# Interface mutations in a minibinder against SufE

Target, the cysteine desulfuration protein SufE from Myxococcia: MTEVLPTSLQSQLALLSDAPDRRQKLLTLIQQADTLPPIPPSFETSAELVPGCTVKVRLDAYIEDGKIYYVGDADAKLIRGVLALLIKGMSGLTPEEIASIPPDFISTLGVQQSVMPGRTNSLFNIFRRMQALATQHTT

Starting minibinder, 67 residues: MSRKQRRARRRARRLKRRLARVRGSEEDRKFAKVLILLLDEVIKKEYEDPEAYVNELEEMVRELESR

Computed backbone of the complex, before any changes:
């Protein structure tokens, strides 16, 4: 079902799907990359590289009031833009909600939005890392 | 470096030269600078499917050239 994505994530992904053409989708990602704050100093030693990415992507998470919140950075502008969308869409959810997100939307981002066809595997690895961080916090 | 990555880098350099000749609106020139930024990343970094990415960027360059 296309309706299994959390509302917050759907809202962020809509920024791309609502863009009228590939030019506006790329500009949207560049704008989103500019909103991603630097990794806070308290996470600099714990934020690990995401495996399987050909450009450097770092991610970490913390729990507050039963909700997970992500921090991260990426060396490539378009990846940083997608990371910003994912962080905004997936922060503030419970680890159970994160674990229940199906990965199908990643293929849509990488292929059907025509934004980053050469980065689909890196996007899956980022998403899987985000889910893994949520699982680490449920024990 | 893979053969596909080397080919993609050569194509990216050619696309940058084509973008330097683009004339048009301020919006078109701004977008050309964005495409140059993305092509610079292709030249400097490695990608999982670099030729598919360059194909997408080339389509956008062609669209700018036709305006």
């Amino acid at each position: 079902m296309t309706e299994v994505l959390p509302t917050s994530l759907q809202s962020q992904l809509a920024l791309l799907s609502d863009a009228p053409d590939r030019r506006q989708k790329l500009l949207t990602l560049i704008q989103q990359a500019d909103t991603l704050p630097p990794i806070p100093p308290s996470f600099e030693t714990s934020a690990e590289l995401v495996p399987g990415c050909t450009v450097k992507v770092r991610l970490d998470a913390y729990i507050e009031d039963g909700k997970i919140y992500y921090v991260g950075d990426a060396d490539a502008k378009l990846i940083r833009g997608v990371l910003a969308l994912l962080i905004k869409g997936m922060s503030g959810l419970t680890p159970e909600e994160i674990a229940s997100i199906p990965p199908d939307f990643i293929s849509t981002l990488g292929v059907q939005q025509s934004v980053m066809p050469g980065r689909t595997n890196s996007l899956f690895n980022i998403f899987r890392r985000m889910q893994a961080l949520a699982t680490q916090h449920t024990t | 470096m893979s053969r596909k990555q080397r080919r993609a880098r050569r194509r990216a350099r050619r696309l940058k030269r084509r973008l330097a000749r683009v004339r048009g609106s301020e919006e078109d020139r701004k977008f050309a600078k964005v495409l140059i930024l993305l092509l610079d990343e292709v030249i400097k970094k490695e990608y999982e499917d670099p030729e598919a990415y360059v194909n997408e960027l080339e389509e956008m360059v062609r669209e700018l050239e036709s305006r």

The binder's second and third helices lay against a hydrophobic patch formed by target L26, L27, I30 and L78. Target R22 and R23 bordered one side of the patch, and D75, A76 and K77 the other. All structures and outcomes here were computed, and none was measured. Each trial mutated the best binder so far, called the parent, and was compared with it.

## Trial 1: L37->K/E48->I

Binder L37 had no persistent target contact, and E48 grazed target T54. The pair was predicted to be tolerated without benefit and was not retained. K37 found no steady partner, while I48 packed against target V55 and K56, and the backbones of binder I48 and D49 hydrogen-bonded to that of target T54. These added contacts did not explain the unchanged outcome.

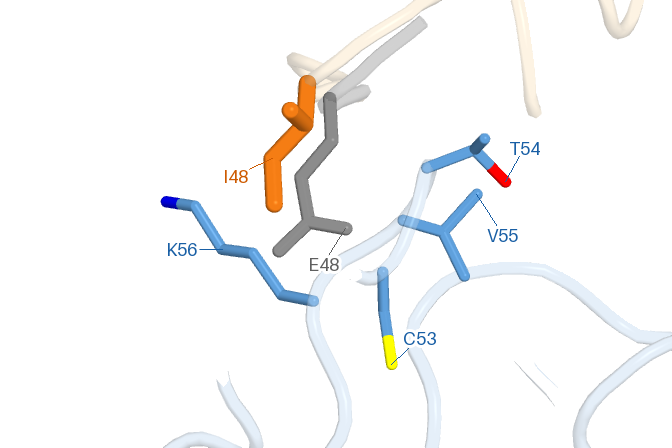
E48->I beside target C53, T54, V55 and K56, with the old binder laid onto the new pose (old side chain gray, new orange, target residues blue). Only one of the repeated predictions is pictured each time, with dashes for its possible hydrogen bonds; some don't hold up in repeat predictions, and the text doesn't count them.

## Trial 2: L38->W

Binder L38, in the second helix, rested against target L78. Tryptophan was predicted to destabilize the complex severely. The mutant could not be placed reliably, but the indole may have been too large for the space leucine occupied.

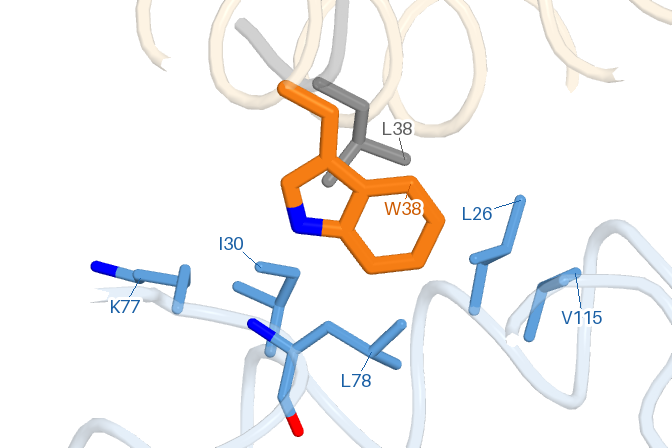
L38->W with target L26, I30, K77, L78 and V115.

## Trial 3: L35->G

Binder L35 made only glancing contact with target L26. Predicted binding was weaker with glycine, and no dependable binding geometry emerged. Glycine's flexibility and lack of a side chain may have loosened the second helix.

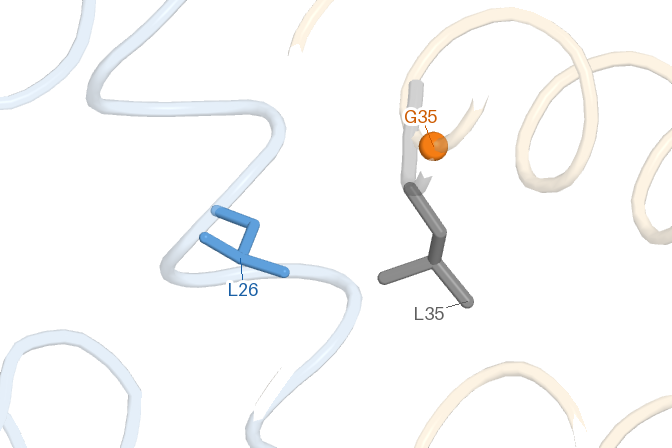
L35->G near target L26.

## Trial 4: F31->P/Y47->F

Binder F31 lay against target R23 and L26, while Y47, in a loop, brushed target T54. Together the mutations were predicted to be highly damaging. The binder's placement became uncertain. Proline could have disrupted the second helix as well as removing an aromatic contact, although this trial did not separate the mutations.

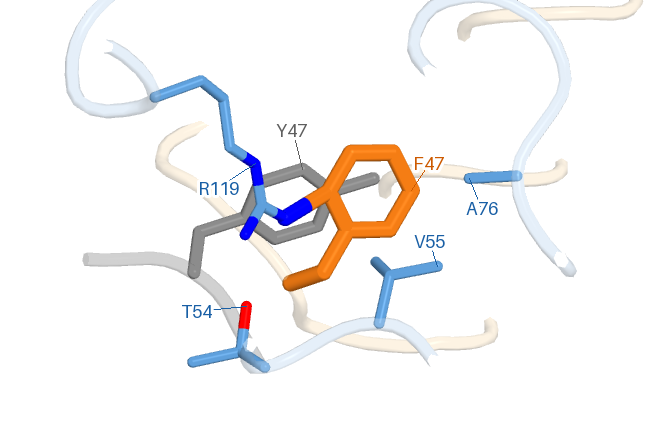
Y47->F with target T54, V55, A76 and R119.

## Trial 5: E56->F

Binder E56, in the third helix, only just reached target P117. Phenylalanine was predicted to boost binding, and the mutant became the parent. F56 packed against target L26, S114, V115 and P117. Its ring probably covered the largely nonpolar surface between the target's helix and loop better than a carboxylate could.

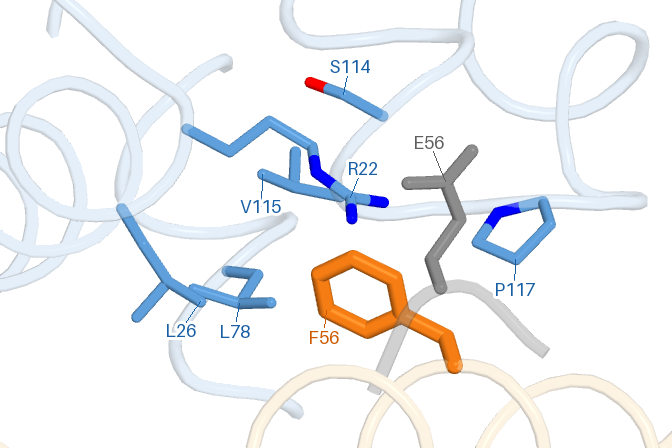
E56->F among target R22, L26, L78, S114, V115 and P117.

## Trial 6: F31->Y/E41->A

Binder F31 contacted target R23, L26 and L27. Binder E41 lay against target A76 and K77 and hydrogen-bonded to the K77 backbone. The double mutation was predicted to diminish binding. Y31 kept target R23 and L27 but lost L26, and A41 had no lasting contact. Either loss could have been responsible.

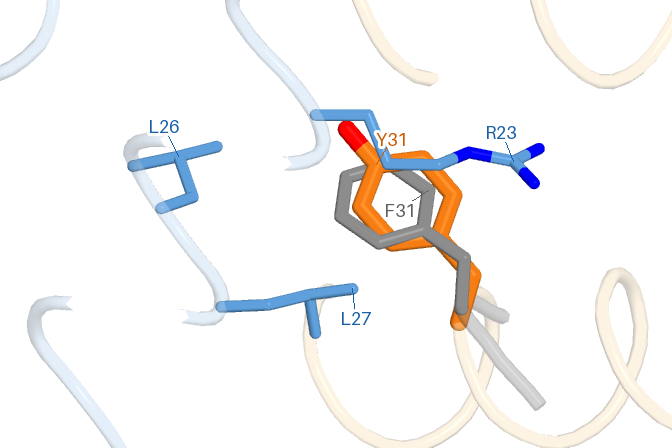
F31->Y with target R23, L26 and L27.

## Trial 7: L38->F

In this parent, binder L38 sat against target K77 and L78. Predicted binding was much weaker with phenylalanine. F38 kept both partners and reached target I30, as did binder V34. The contacts alone did not account for the result, though a rigid ring may have fitted less comfortably than leucine.

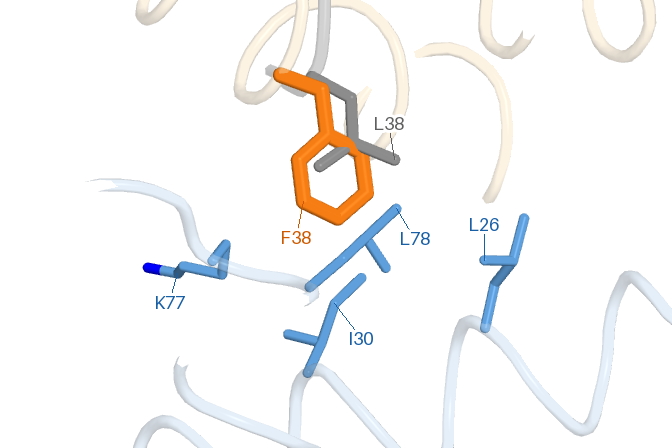
L38->F beside target L26, I30, K77 and L78.

## Trial 8: F31->W/L38->E

Binder F31 covered target R23, L26 and L27, and binder L38 met target K77 and L78. The combination was predicted to destabilize the complex. W31 retained its predecessor's partners, but E38 merely skimmed target K77, and binder E41 lost its packing and hydrogen bond there. A charge beside the hydrophobic patch was a plausible cause, though a cost from tryptophan could not be excluded.

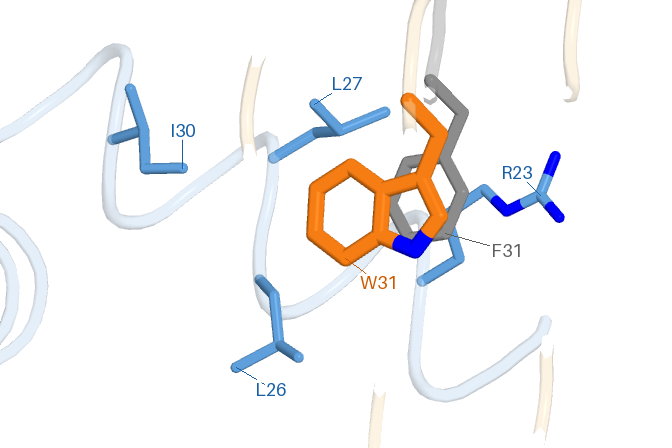
F31->W with target R23, L26, L27 and I30.

## Trial 9: E27->L/F56->Y

Binder E27 lightly touched target R23, while F56 lay against target L26, S114, V115 and P117. These mutations were predicted to be damaging. Binder L27 only grazed target R23, Q24 and L27. Y56 gained a hydrogen bond to the target S114 backbone but lost V115, and binder V34 reached target I30. The hydroxyl may have displaced the ring, but its effect was not isolated.

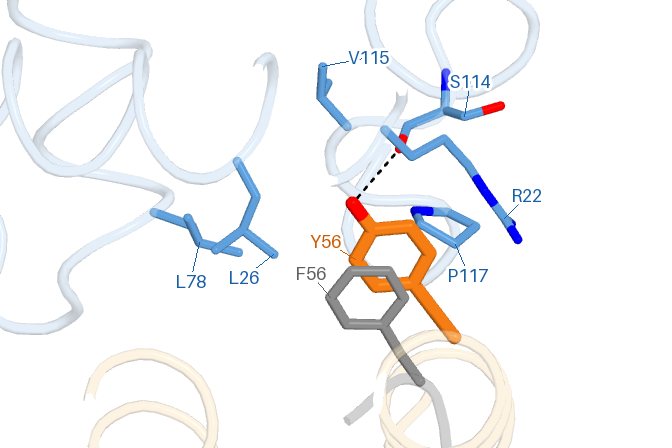
F56->Y among target R22, L26, L78, S114, V115 and P117.

## Trial 10: D49->E/M60->F

Binder D49 had no consistent partner, and M60, in the third helix, leaned on target R22. The pair was predicted to stabilize the complex, and both mutations were carried forward. E49 contacted target G118, while F60 spanned target R22 and L26. A ring could suit both the arginine's aliphatic stem and the leucine, but either mutation might have supplied the gain.

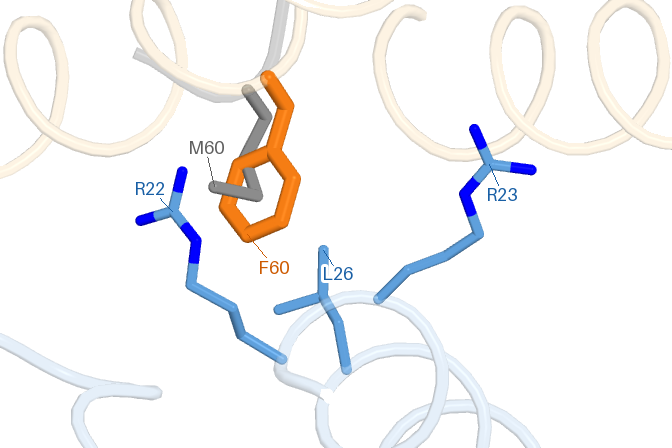
M60->F beside target R22, R23 and L26.

## Trial 11: A52->P

Binder A52 made marginal contact with target P117. Predicted binding was essentially unchanged with proline, so the parent was kept. P52 brushed target G118 instead. Its location near the start of the third helix, where proline is readily accommodated, may explain the tolerance.

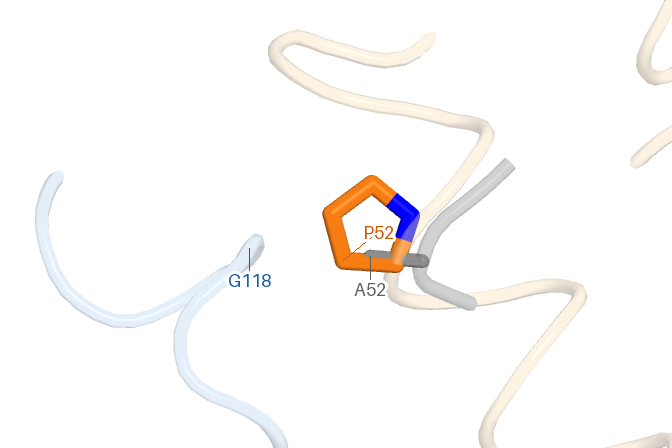
A52->P near target G118.

## Trial 12: E46->V

Binder loop residue E46 scarcely reached target T54. Valine was predicted to be neutral and was not adopted. V46 touched target T54 and V55 only faintly, suggesting a position too peripheral for this change in chemistry to matter.

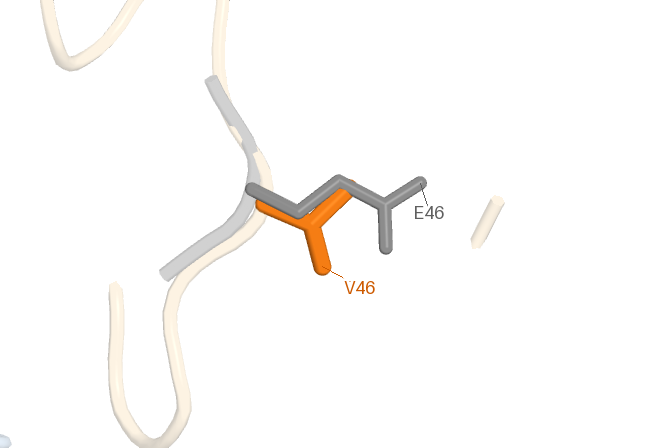
E46->V, with no target residue close enough to be drawn.

## Trial 13: E49->D

This reversion shortened binder E49, which rested on target G118. It was predicted to be tolerated, with no clear change, and the parent kept E49. D49 lost the contact, implying that it was dispensable and that M60->F had provided most of the gain in trial 10.

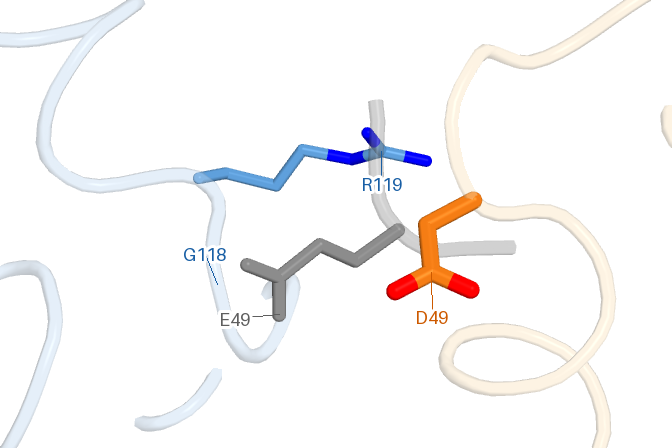
E49->D beside target G118 and R119.

## Trial 14: E63->Q

Binder E63 formed a salt bridge with target R22. Glutamine left predicted binding about the same, and the parent stood. Q63 retained only slight contact with the arginine. The salt bridge probably contributed little, as is common for ion pairs exposed to water.

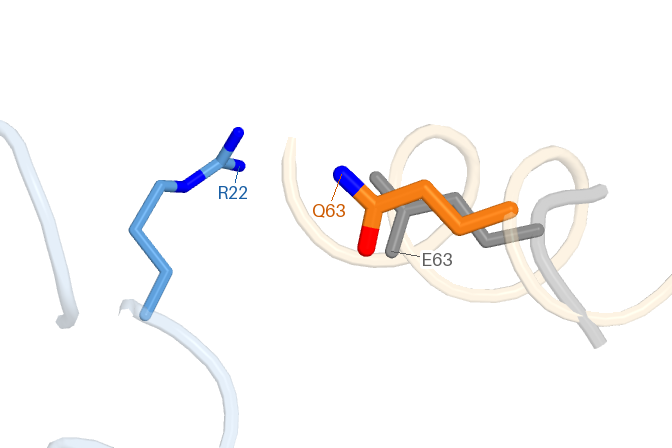
E63->Q near target R22.

## Trial 15: L38->Y

Binder L38 now nestled against target L26 and L78. Tyrosine was predicted to diminish binding sharply. Y38 contacted target L26, I30, K77 and L78, so broader contact again failed to help. Together with the tryptophan and phenylalanine results, this suggested that aromatic bulk prevented the helix from seating well.

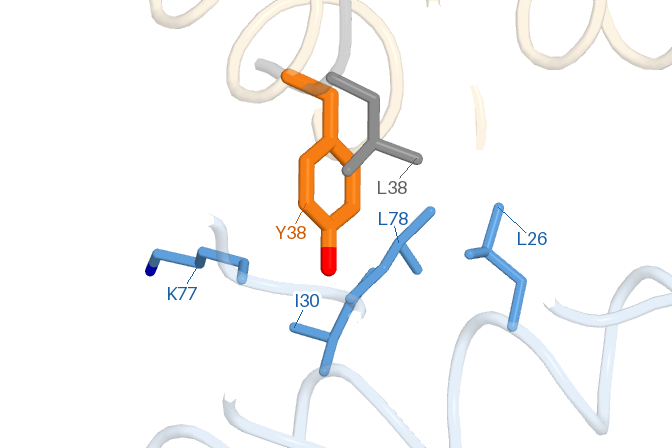
L38->Y with target L26, I30, K77 and L78.

## Trial 16: Y47->F

Binder Y47 lay against target R119 in this parent. Removing its hydroxyl was predicted to be advantageous, and the mutation was retained. F47 kept target R119 and added V55 and A76, probably because the less polar ring settled more easily against these nonpolar side chains. This also pointed to F31->P as the likely problem in trial 4, although the parents differed.

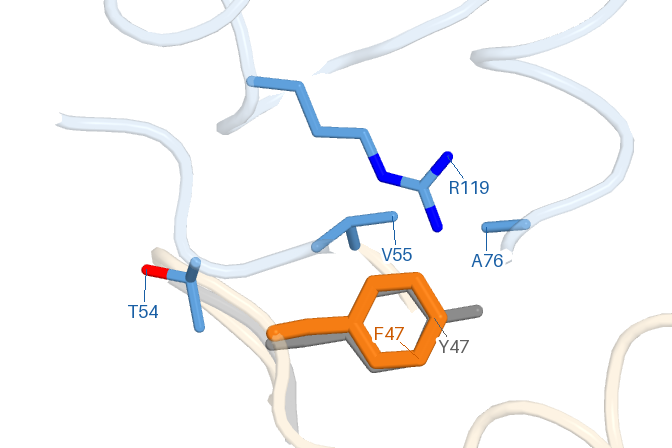
Y47->F beside target T54, V55, A76 and R119.

## The final design and the target's preferences

The best design combined Y47->F/D49->E/E56->F/M60->F. Its predicted binding was much stronger than that of the starting binder, and its interface was modelled with confidence.

Final sequence: MSRKQRRARRRARRLKRRLARVRGSEEDRKFAKVLILLLDEVIKKEFEEPEAYVNFLEEFVRELESR

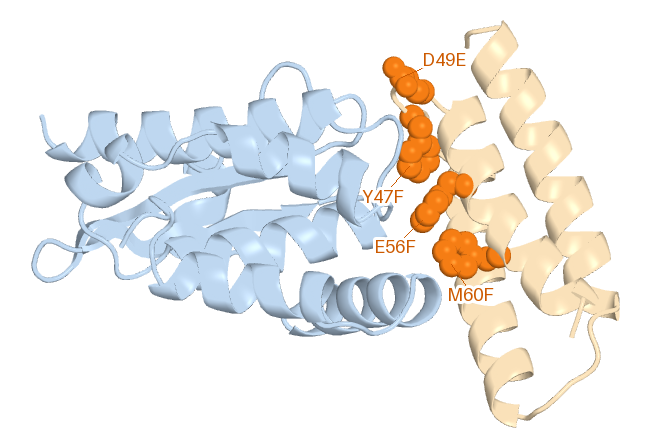
The whole final complex, with the target pale blue, the binder pale orange and side chains that differ from the start as orange spheres.

The predictions favored phenylalanine at binder position 56 against target L26, V115 and P117, at 60 against target R22 and L26, and at 47 against target V55, A76 and R119. On the second helix they favored keeping L35 and the aliphatic L38, which faced target L26 and L78. They also supported keeping binder F31 over target R23, L26 and L27, and binder E41 at the target K77 backbone, although both were mutated only in combinations.

Binder positions 37, 46, 48, 49, 52 and 63 accepted the substitutions tried. The predictions argued most clearly against aromatic residues at 38, and also against glycine at 35. With less certainty, because they came from paired mutations, they disfavored proline at 31, a negative charge at 38 and a ring hydroxyl at 31 or 56.